Mutating a minibinder against a Secundilactobacillus extracellular protein

The target, an extracellular protein from Secundilactobacillus or possibly one domain of it: MKTFNVLLLTLGLATGLSTVTPTQAHAATWHKGAPTAIRGNWLSTVPRKKDPAAGFAPQYRISKSHIMRGISNMSTEYASHLSWRKIGHIYYVKSYVKPNGMVLGGHVTYKFYKSGNKTMYDQPTKQHLKRGYAFKKVSKFRNWY

The starting design, a 71-residue minibinder: MSLREEYKKELKDFVKENDLKVSEEVLEKYAKGLEEQVKEFAKITGDEEESEKIMVSMFKAFLYFQQTRRQ

Structure prediction before any mutation:
């Protein structure tokens, strides 16, 4: 029913008796900034064999208002206008990334899985929370890219 | 074919295989950057073939990561 979705939305609003819709309440709660749990300085771990990626492994600096993602020999990815929500074990962070060199920019959604207080994973999926790079929380970066 | 053109073709094939939307301008920029970074990294490693493998993989991953998050 192609008009059904439009009519359903209209009728739901017009009746005024709808309970809080689970989908809207579930999906509409975006918190400003980045979640406290993922804030900090994060240094990726790299495979030891042929450790050619040690300087190329990504690193993050995450504050309430900004995400910086660095990788050697590339422009720093700088994300602002953050909002976040957590669904299951995954933190989703909406942002705007400023274009800069090899960084194409635009509206970007980051995904993180926090495994304990000091370990975080990039690009998790529901099926594979530890899919991406593992990041260890550090007090200071030795060098920022 | 020049090295730059070979890199651009490899990146373009990768973009097509993964259904990424990447402009010709971006492909050219990345191919140029890839050529430069392979040369610089090879000076550090002393191994041009291995340096090329690493840099090609990293540039592809960087493109993929950027384009798949742009929903």
């Amino acid at each position: 029913m192609k008009t059904f979705n439009v009519l359903l939305l209209t009728l739901g609003l017009a009746t005024g008796l709808s309970t809080v819709t689970p989908t809207q309440a579930h999906a509409a709660t975006w918190h400003k900034g980045a979640p406290t749990a993922i804030r900090g300085n994060w240094l990726s771990t790299v495979p030891r064999k042929k450790d050619p990626a040690a300087g190329f492994a990504p690193q993050y600096r995450i504050s309430k208002s900004h995400i910086m993602r660095g990788i050697s020999n590339m422009s720093t990815e700088y994300a602002s206008h953050l909002s976040w929500r957590k669904i299951g074990h995954i933190y989703y962070v909406k942002s705007y990334v400023k274009p800069n060199g090899m960084v194409l920019g635009g509206h970007v959604t980051y995904k993180f899985y926090k495994s304990g207080n000091k370990t975080m994973y990039d690009q998790p999926t529901k099926q594979h929370l530890k899919r991406g790079y593992a990041f260890k929380k550090v007090s200071k970066f030795r060098n920022w890219y | 074919m020049s090295l730059r053109e070979e890199y651009k073709k490899e990146l373009k094939d990768f973009v097509k295989e993964n259904d990424l939307k990447v402009s010709e301008e971006v492909l050219e920029k990345y191919a140029k950057g890839l050529e430069e970074q392979v040369k610089e990294f090879a000076k550090i490693t002393g191994d041009e073939e291995e340096s090329e493998k690493i840099m090609v993989s990293m540039f592809k991953a960087f493109l993929y990561f950027q384009q798949t998050r742009r929903q």

The site combined a hydrophobic patch (target Phe56, Ile71 and Met74), a loop (Gly101 to Gly105) and strands carrying Arg69, Glu77 and Thr109. The binder met it with its second and third helices and its tail. Every structure and binding outcome here came from computation, not experiment.

1. The first candidate put methionine in place of binder Gln66, which hydrogen-bonded to the backbone of target Met102 and Leu104. Its predicted affinity decreased. The binder shifted, and Met66 lay against target Arg69, Gly70 and Glu77. Losing the amide probably released an anchor on the loop.

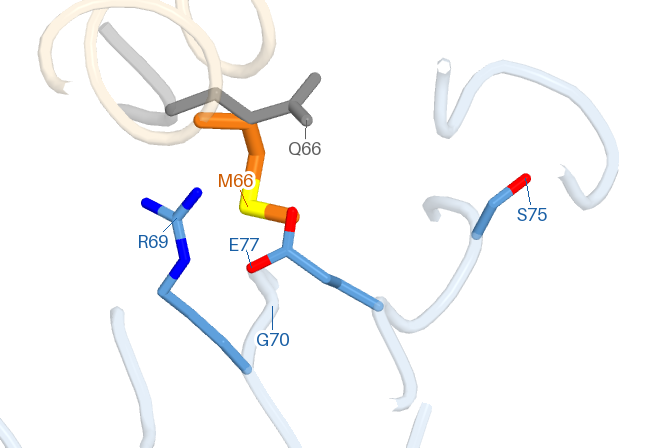
Methionine in place of Gln66 near target Arg69, Gly70 and Glu77, with the old side chain gray, the new one orange and target residues blue. These views use one predicted model apiece and draw its polar contacts as dashes; the discussion ignores those that don't recur across predictions.

2. Tyrosine went in place of binder Phe59, which rested on target Met74. This rendered the binder less potent in the model. Tyr59 reached Met102 as well, but the pose moved, bringing the Arg69 residues of binder and target close together. Their repulsion may have contributed.

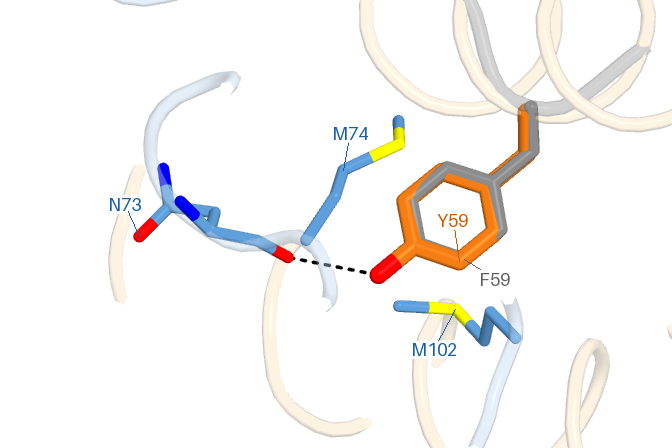
Tyrosine in place of Phe59, with target Asn73, Met74 and Met102.

3. Isoleucine went in place of binder Lys29, which touched target Met102, and glycine in place of Phe62, which contacted target Ile71, Met74 and Met102. As a result, much predicted affinity was lost. No reliable binding arrangement emerged. Removing the ring probably left a hydrophobic gap, though neither mutation was tested alone.

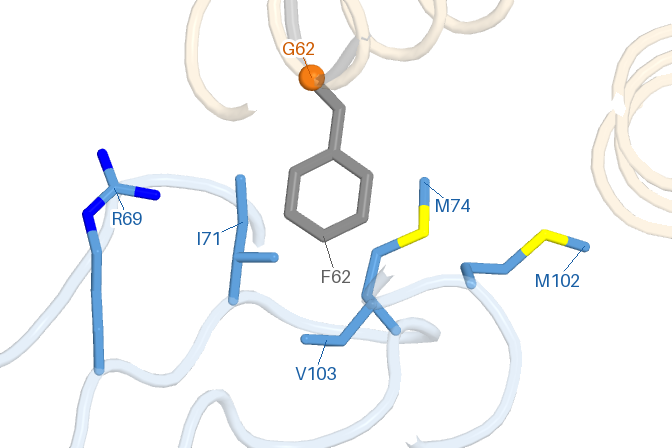
Glycine in place of Phe62, with target Ile71, Met74 and Met102.

4. This candidate had asparagine in place of binder Leu63, which only grazed target Leu104. It was predicted to perform far worse than the running best. The model could not place it with confidence. So light a contact hardly explained this; leucine may have supported the binder's own helix packing.

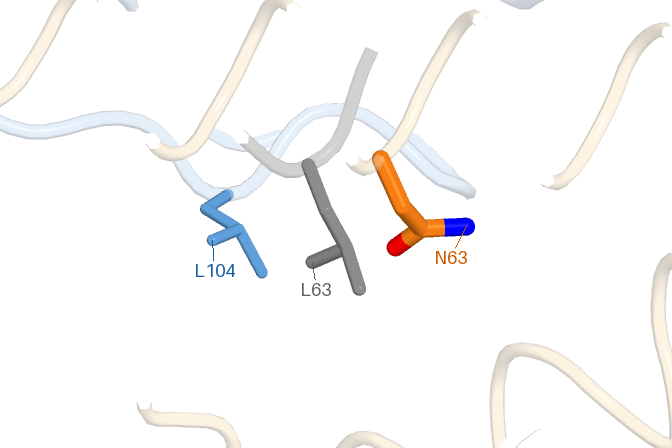
Asparagine in place of Leu63, beside target Leu104.

5. Tyrosine went in place of binder Arg69, which formed a salt bridge with target Glu77, touched Val108 and bonded backbone to backbone with Thr109. The variant's computed affinity decreased. In a shifted pose, Tyr69 hydrogen-bonded to target Asp122 and lay against Arg69, Gln123 and Pro124. The ring may have drawn the helix end away from Thr109.

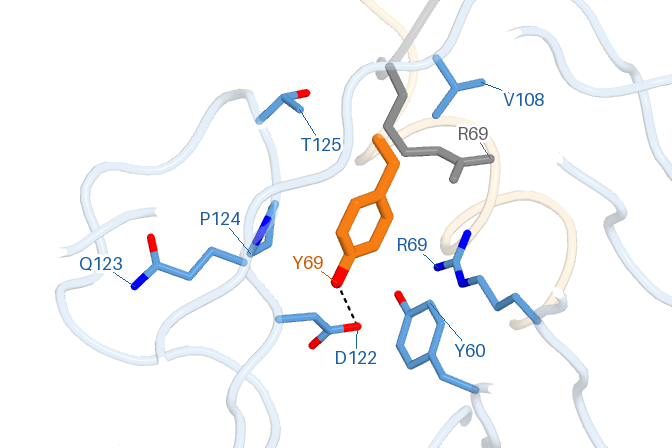
Tyrosine in place of Arg69, with target Arg69, Asp122, Gln123 and Pro124.

6. Tyrosine in place of binder Arg69 returned, now with tyrosine in place of Phe41, which touched target Phe56. The pair rendered the binder less potent in the prediction. Tyr41 found no lasting partner, while Tyr69 hydrogen-bonded to target Tyr60 and Asp122. These bonds apparently could not compensate for the displaced pose.

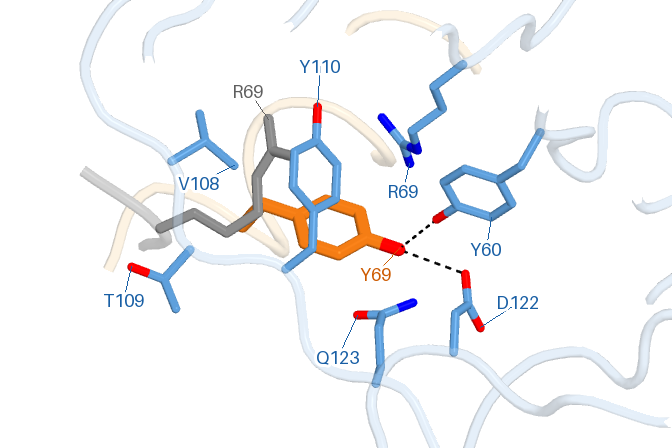
Tyrosine in place of Arg69, with target Tyr60, Arg69, Asp122 and Gln123.

7. Glutamate went in place of binder Gln37 and phenylalanine in place of Gln67; the glutamines had brushed target Asn73 and Leu104, respectively. Predicted affinity was lost as a result. The pose moved, Glu37 made no consistent contact, and Phe67 settled on Leu104. These contacts did not explain the decline.

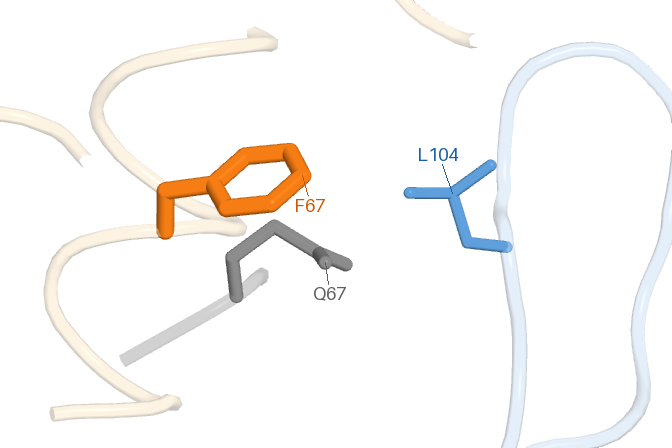
Phenylalanine in place of Gln67, beside target Leu104.

8. This candidate carried tryptophan in place of binder Phe62, on the hydrophobic patch, and lysine in place of Leu63, near target Leu104. It performed far worse than the running best in the model. No dependable pose was found. Either an oversized ring or a charge at a hydrophobic position could have been responsible.

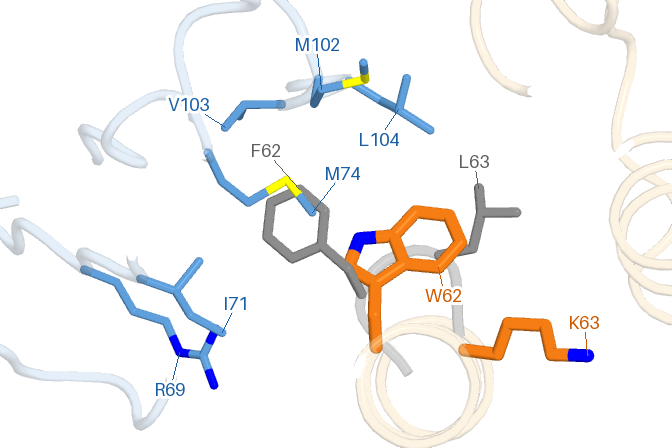
Tryptophan in place of Phe62 and lysine in place of Leu63, with target Ile71, Met74, Met102 and Leu104.

9. Isoleucine went in place of binder Phe41, the partner of target Phe56, and glutamate in place of Arg70, which hydrogen-bonded to the backbone of target Gly105. Predicted affinity decreased. The binder moved, Ile41 lacked a stable contact, and Glu70 gained a salt bridge to target Lys111 and a backbone bond with Thr109. Perhaps the lost contacts mattered more.

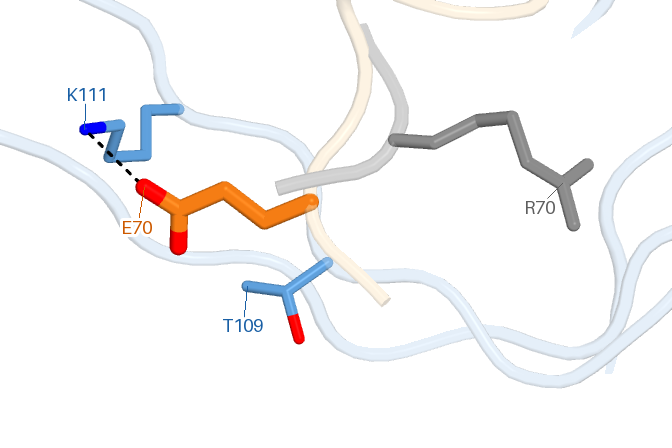
Glutamate in place of Arg70, with target Thr109 and Lys111.

10. Tryptophan went in place of binder Phe41 and methionine in place of Phe62, removing two phenyl rings from the hydrophobic patch. This rendered the binder much less potent in the model. In the altered pose, Trp41 lost target Phe56, while Met62 kept Ile71, Met74 and Met102. A flexible chain may have filled that space less well, but the two effects were inseparable.

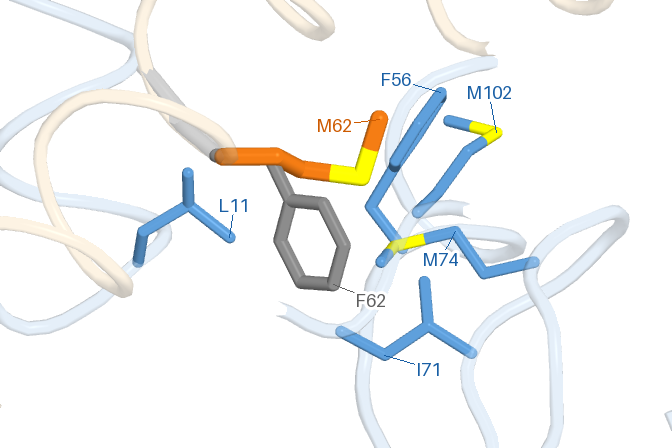
Methionine in place of Phe62, with target Ile71, Met74 and Met102.

11. Valine went in place of binder Met58, which contacted target Phe56 and Ile71, and serine in place of Thr68, which had no regular partner. As a result, predicted affinity was gained, and this candidate became the running best. Val58 kept only Phe56, Ser68 stayed free, and binder Gln66 exchanged its bond to target Met102 for one to Glu77. Smaller side chains may have let the helix settle better, though neither could be credited alone.

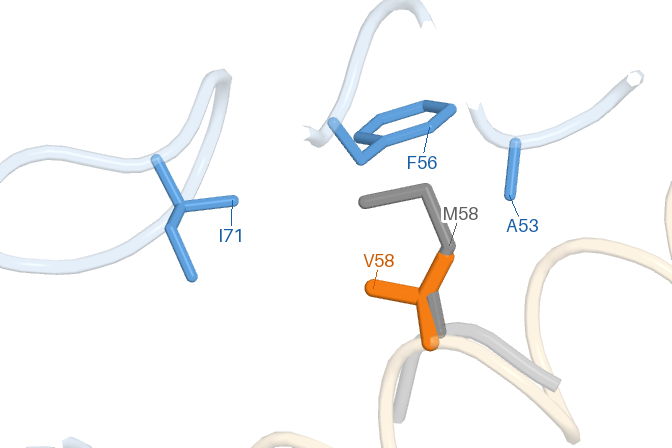
Valine in place of Met58, with target Ala53, Phe56 and Ile71.

12. Valine went in place of binder Leu63, at the edge of target Leu104, and methionine in place of Arg70, which now hydrogen-bonded to the backbone of target Leu104 and Gly105. The candidate was computed to perform far worse than the running best. Val63 lost contact, Met70 merely skimmed Gly105, and binder Lys29 and Tyr30 lost their backbone bonds to target Gly101 and Met102. The hold on the loop had probably loosened.

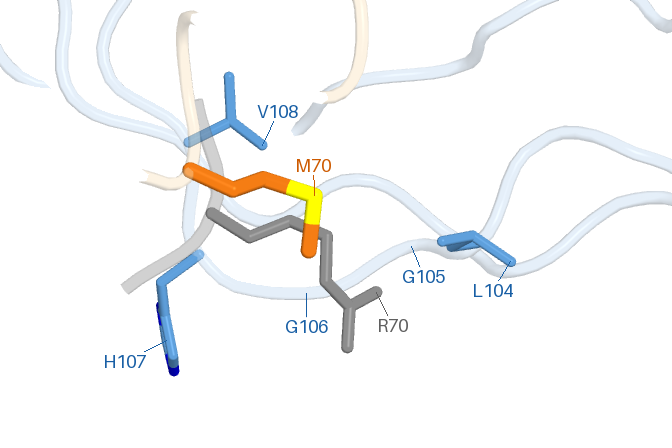
Methionine in place of Arg70, with target Leu104, Gly105 and His107.

13. Threonine went in place of binder Arg69, which still paired with target Glu77 and touched Val108. Predicted affinity increased, making this the running best, with Val58 and Ser68 retained. Thr69 gave up the salt bridge but restored the backbone bond with target Thr109. Unlike bulky tyrosine, a compact residue probably eased the approach to that strand.

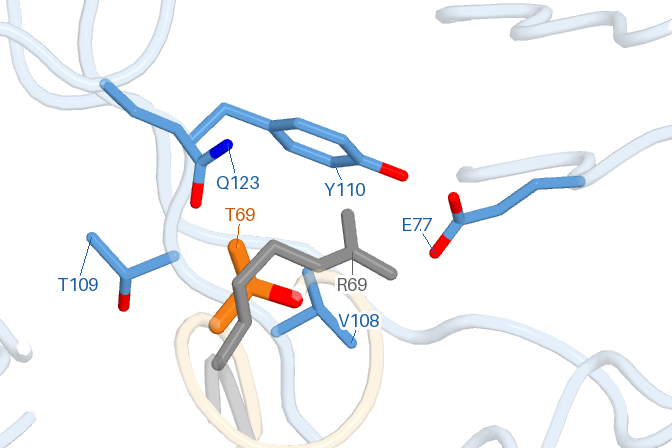
Threonine in place of Arg69, with target Glu77, Val108 and Thr109.

14. Arginine went in place of binder Phe62, by then nestled among target Ile71, Met74, Met102 and Val103. This single mutation rendered the binder far less potent in the prediction. The model found no convincing pose, probably because a charge suited this greasy surface poorly.

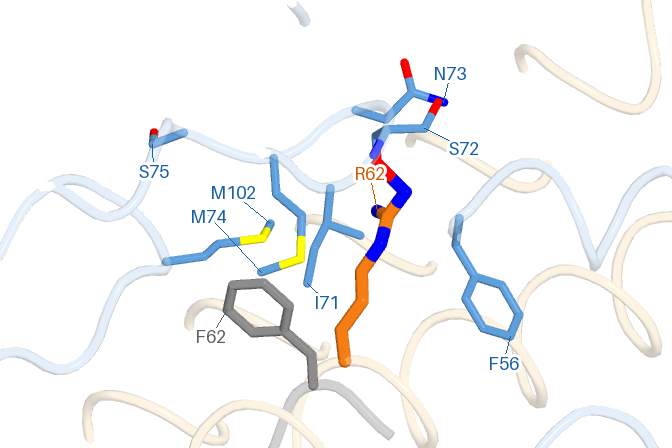
Arginine in place of Phe62, with target Ile71, Met74 and Met102.

15. This candidate had methionine in place of binder Phe65, which lay against target Arg69, Tyr110 and Gln123. Much computed affinity was lost as a result. Met65 touched target Pro58 and Arg69 but left the other two. A flat ring probably fitted between those side chains better.

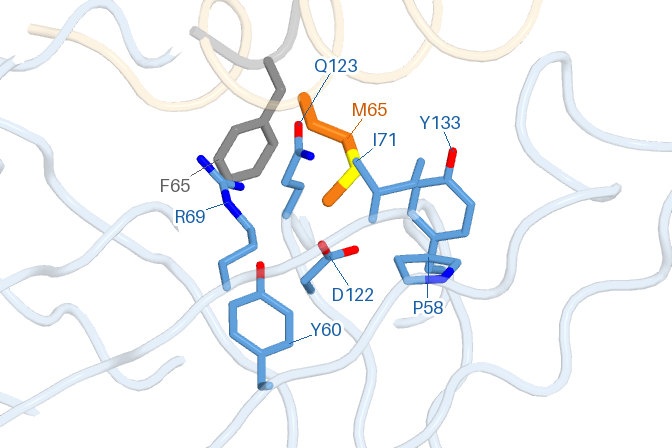
Methionine in place of Phe65, with target Pro58, Arg69 and Gln123.

16. Phenylalanine went in place of binder Met55, which contacted target Phe56. The variant was predicted to perform far worse than the running best. Phe55 found no regular partner, and binder Phe41 and Ile54 also came off Phe56. The rigid ring may have disrupted the whole cluster.

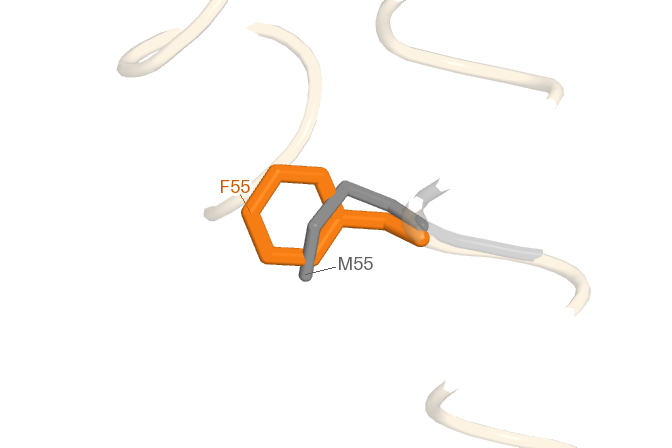
Phenylalanine in place of Met55, with no target residue near enough to draw.

17. Glycine went in place of binder Ser57 and threonine in place of Ala61; neither original residue touched the target consistently. Modelled affinity decreased sharply. Gly57 grazed target Ala53 and Thr61 pressed on it, while binder Phe65 lost target Tyr110 as the pose moved. Added bulk or a glycine-weakened helix could have been the cause.

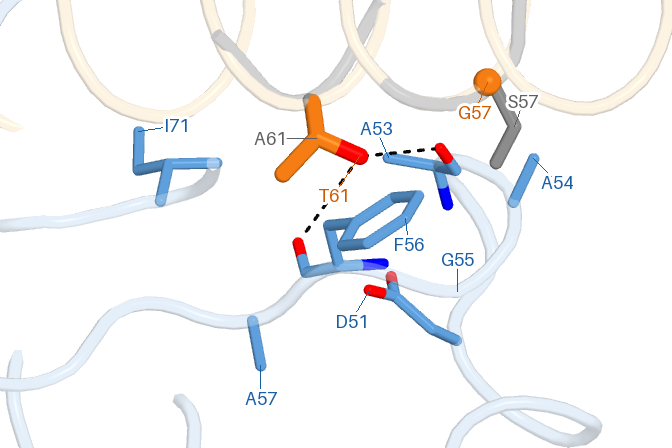
Glycine in place of Ser57 and threonine in place of Ala61, with target Ala53 and Phe56.

18. Arginine went in place of binder Tyr64, which had no stable target contact. This rendered the binder much less potent in the model. Arg64 formed a salt bridge with target Asp51, but binder Phe41 and Met55 left target Phe56. The new charge pair may have pulled the binder off its hydrophobic footing.

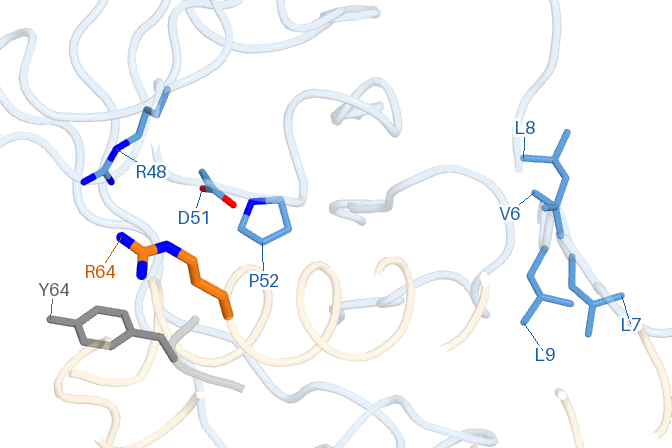
Arginine in place of Tyr64, with target Arg48, Asp51 and Pro52.

The best design overall was candidate 13, carrying Val58, Ser68 and Thr69. It had a confidently modelled interface and was predicted to bind far better than the starting design.

Its sequence: MSLREEYKKELKDFVKENDLKVSEEVLEKYAKGLEEQVKEFAKITGDEEESEKIMVSVFKAFLYFQQSTRQ

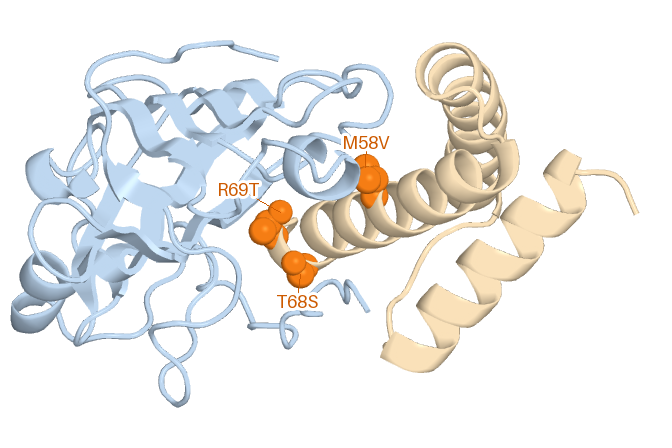
The final complex, with the target pale blue, the binder pale orange and the mutated side chains as orange spheres.

The predictions favored a close hydrophobic fit: binder Phe41, Ile54, Met55 and Val58 around target Phe56, and phenyl rings at binder positions 59 and 62 over target Met74 and Met102. They also favored a ring at binder position 65, against target Arg69, Tyr110 and Gln123, and leucine at 63 despite its minimal contact.

Along the target's loop, the models preferred hydrogen-bond donors able to reach its backbone, supplied by binder Lys29, Tyr30, Gln66 and Arg70. Small polar residues suited the helix end, where binder Ser68 ultimately bonded to target Gln123 and Thr69 paired with the backbone of target Thr109.

The predictions argued against charge at binder position 62, large rings at 55 or 69, and methionine at 65 or 66. They also disfavored new peripheral salt bridges that came at the cost of contact with target Phe56.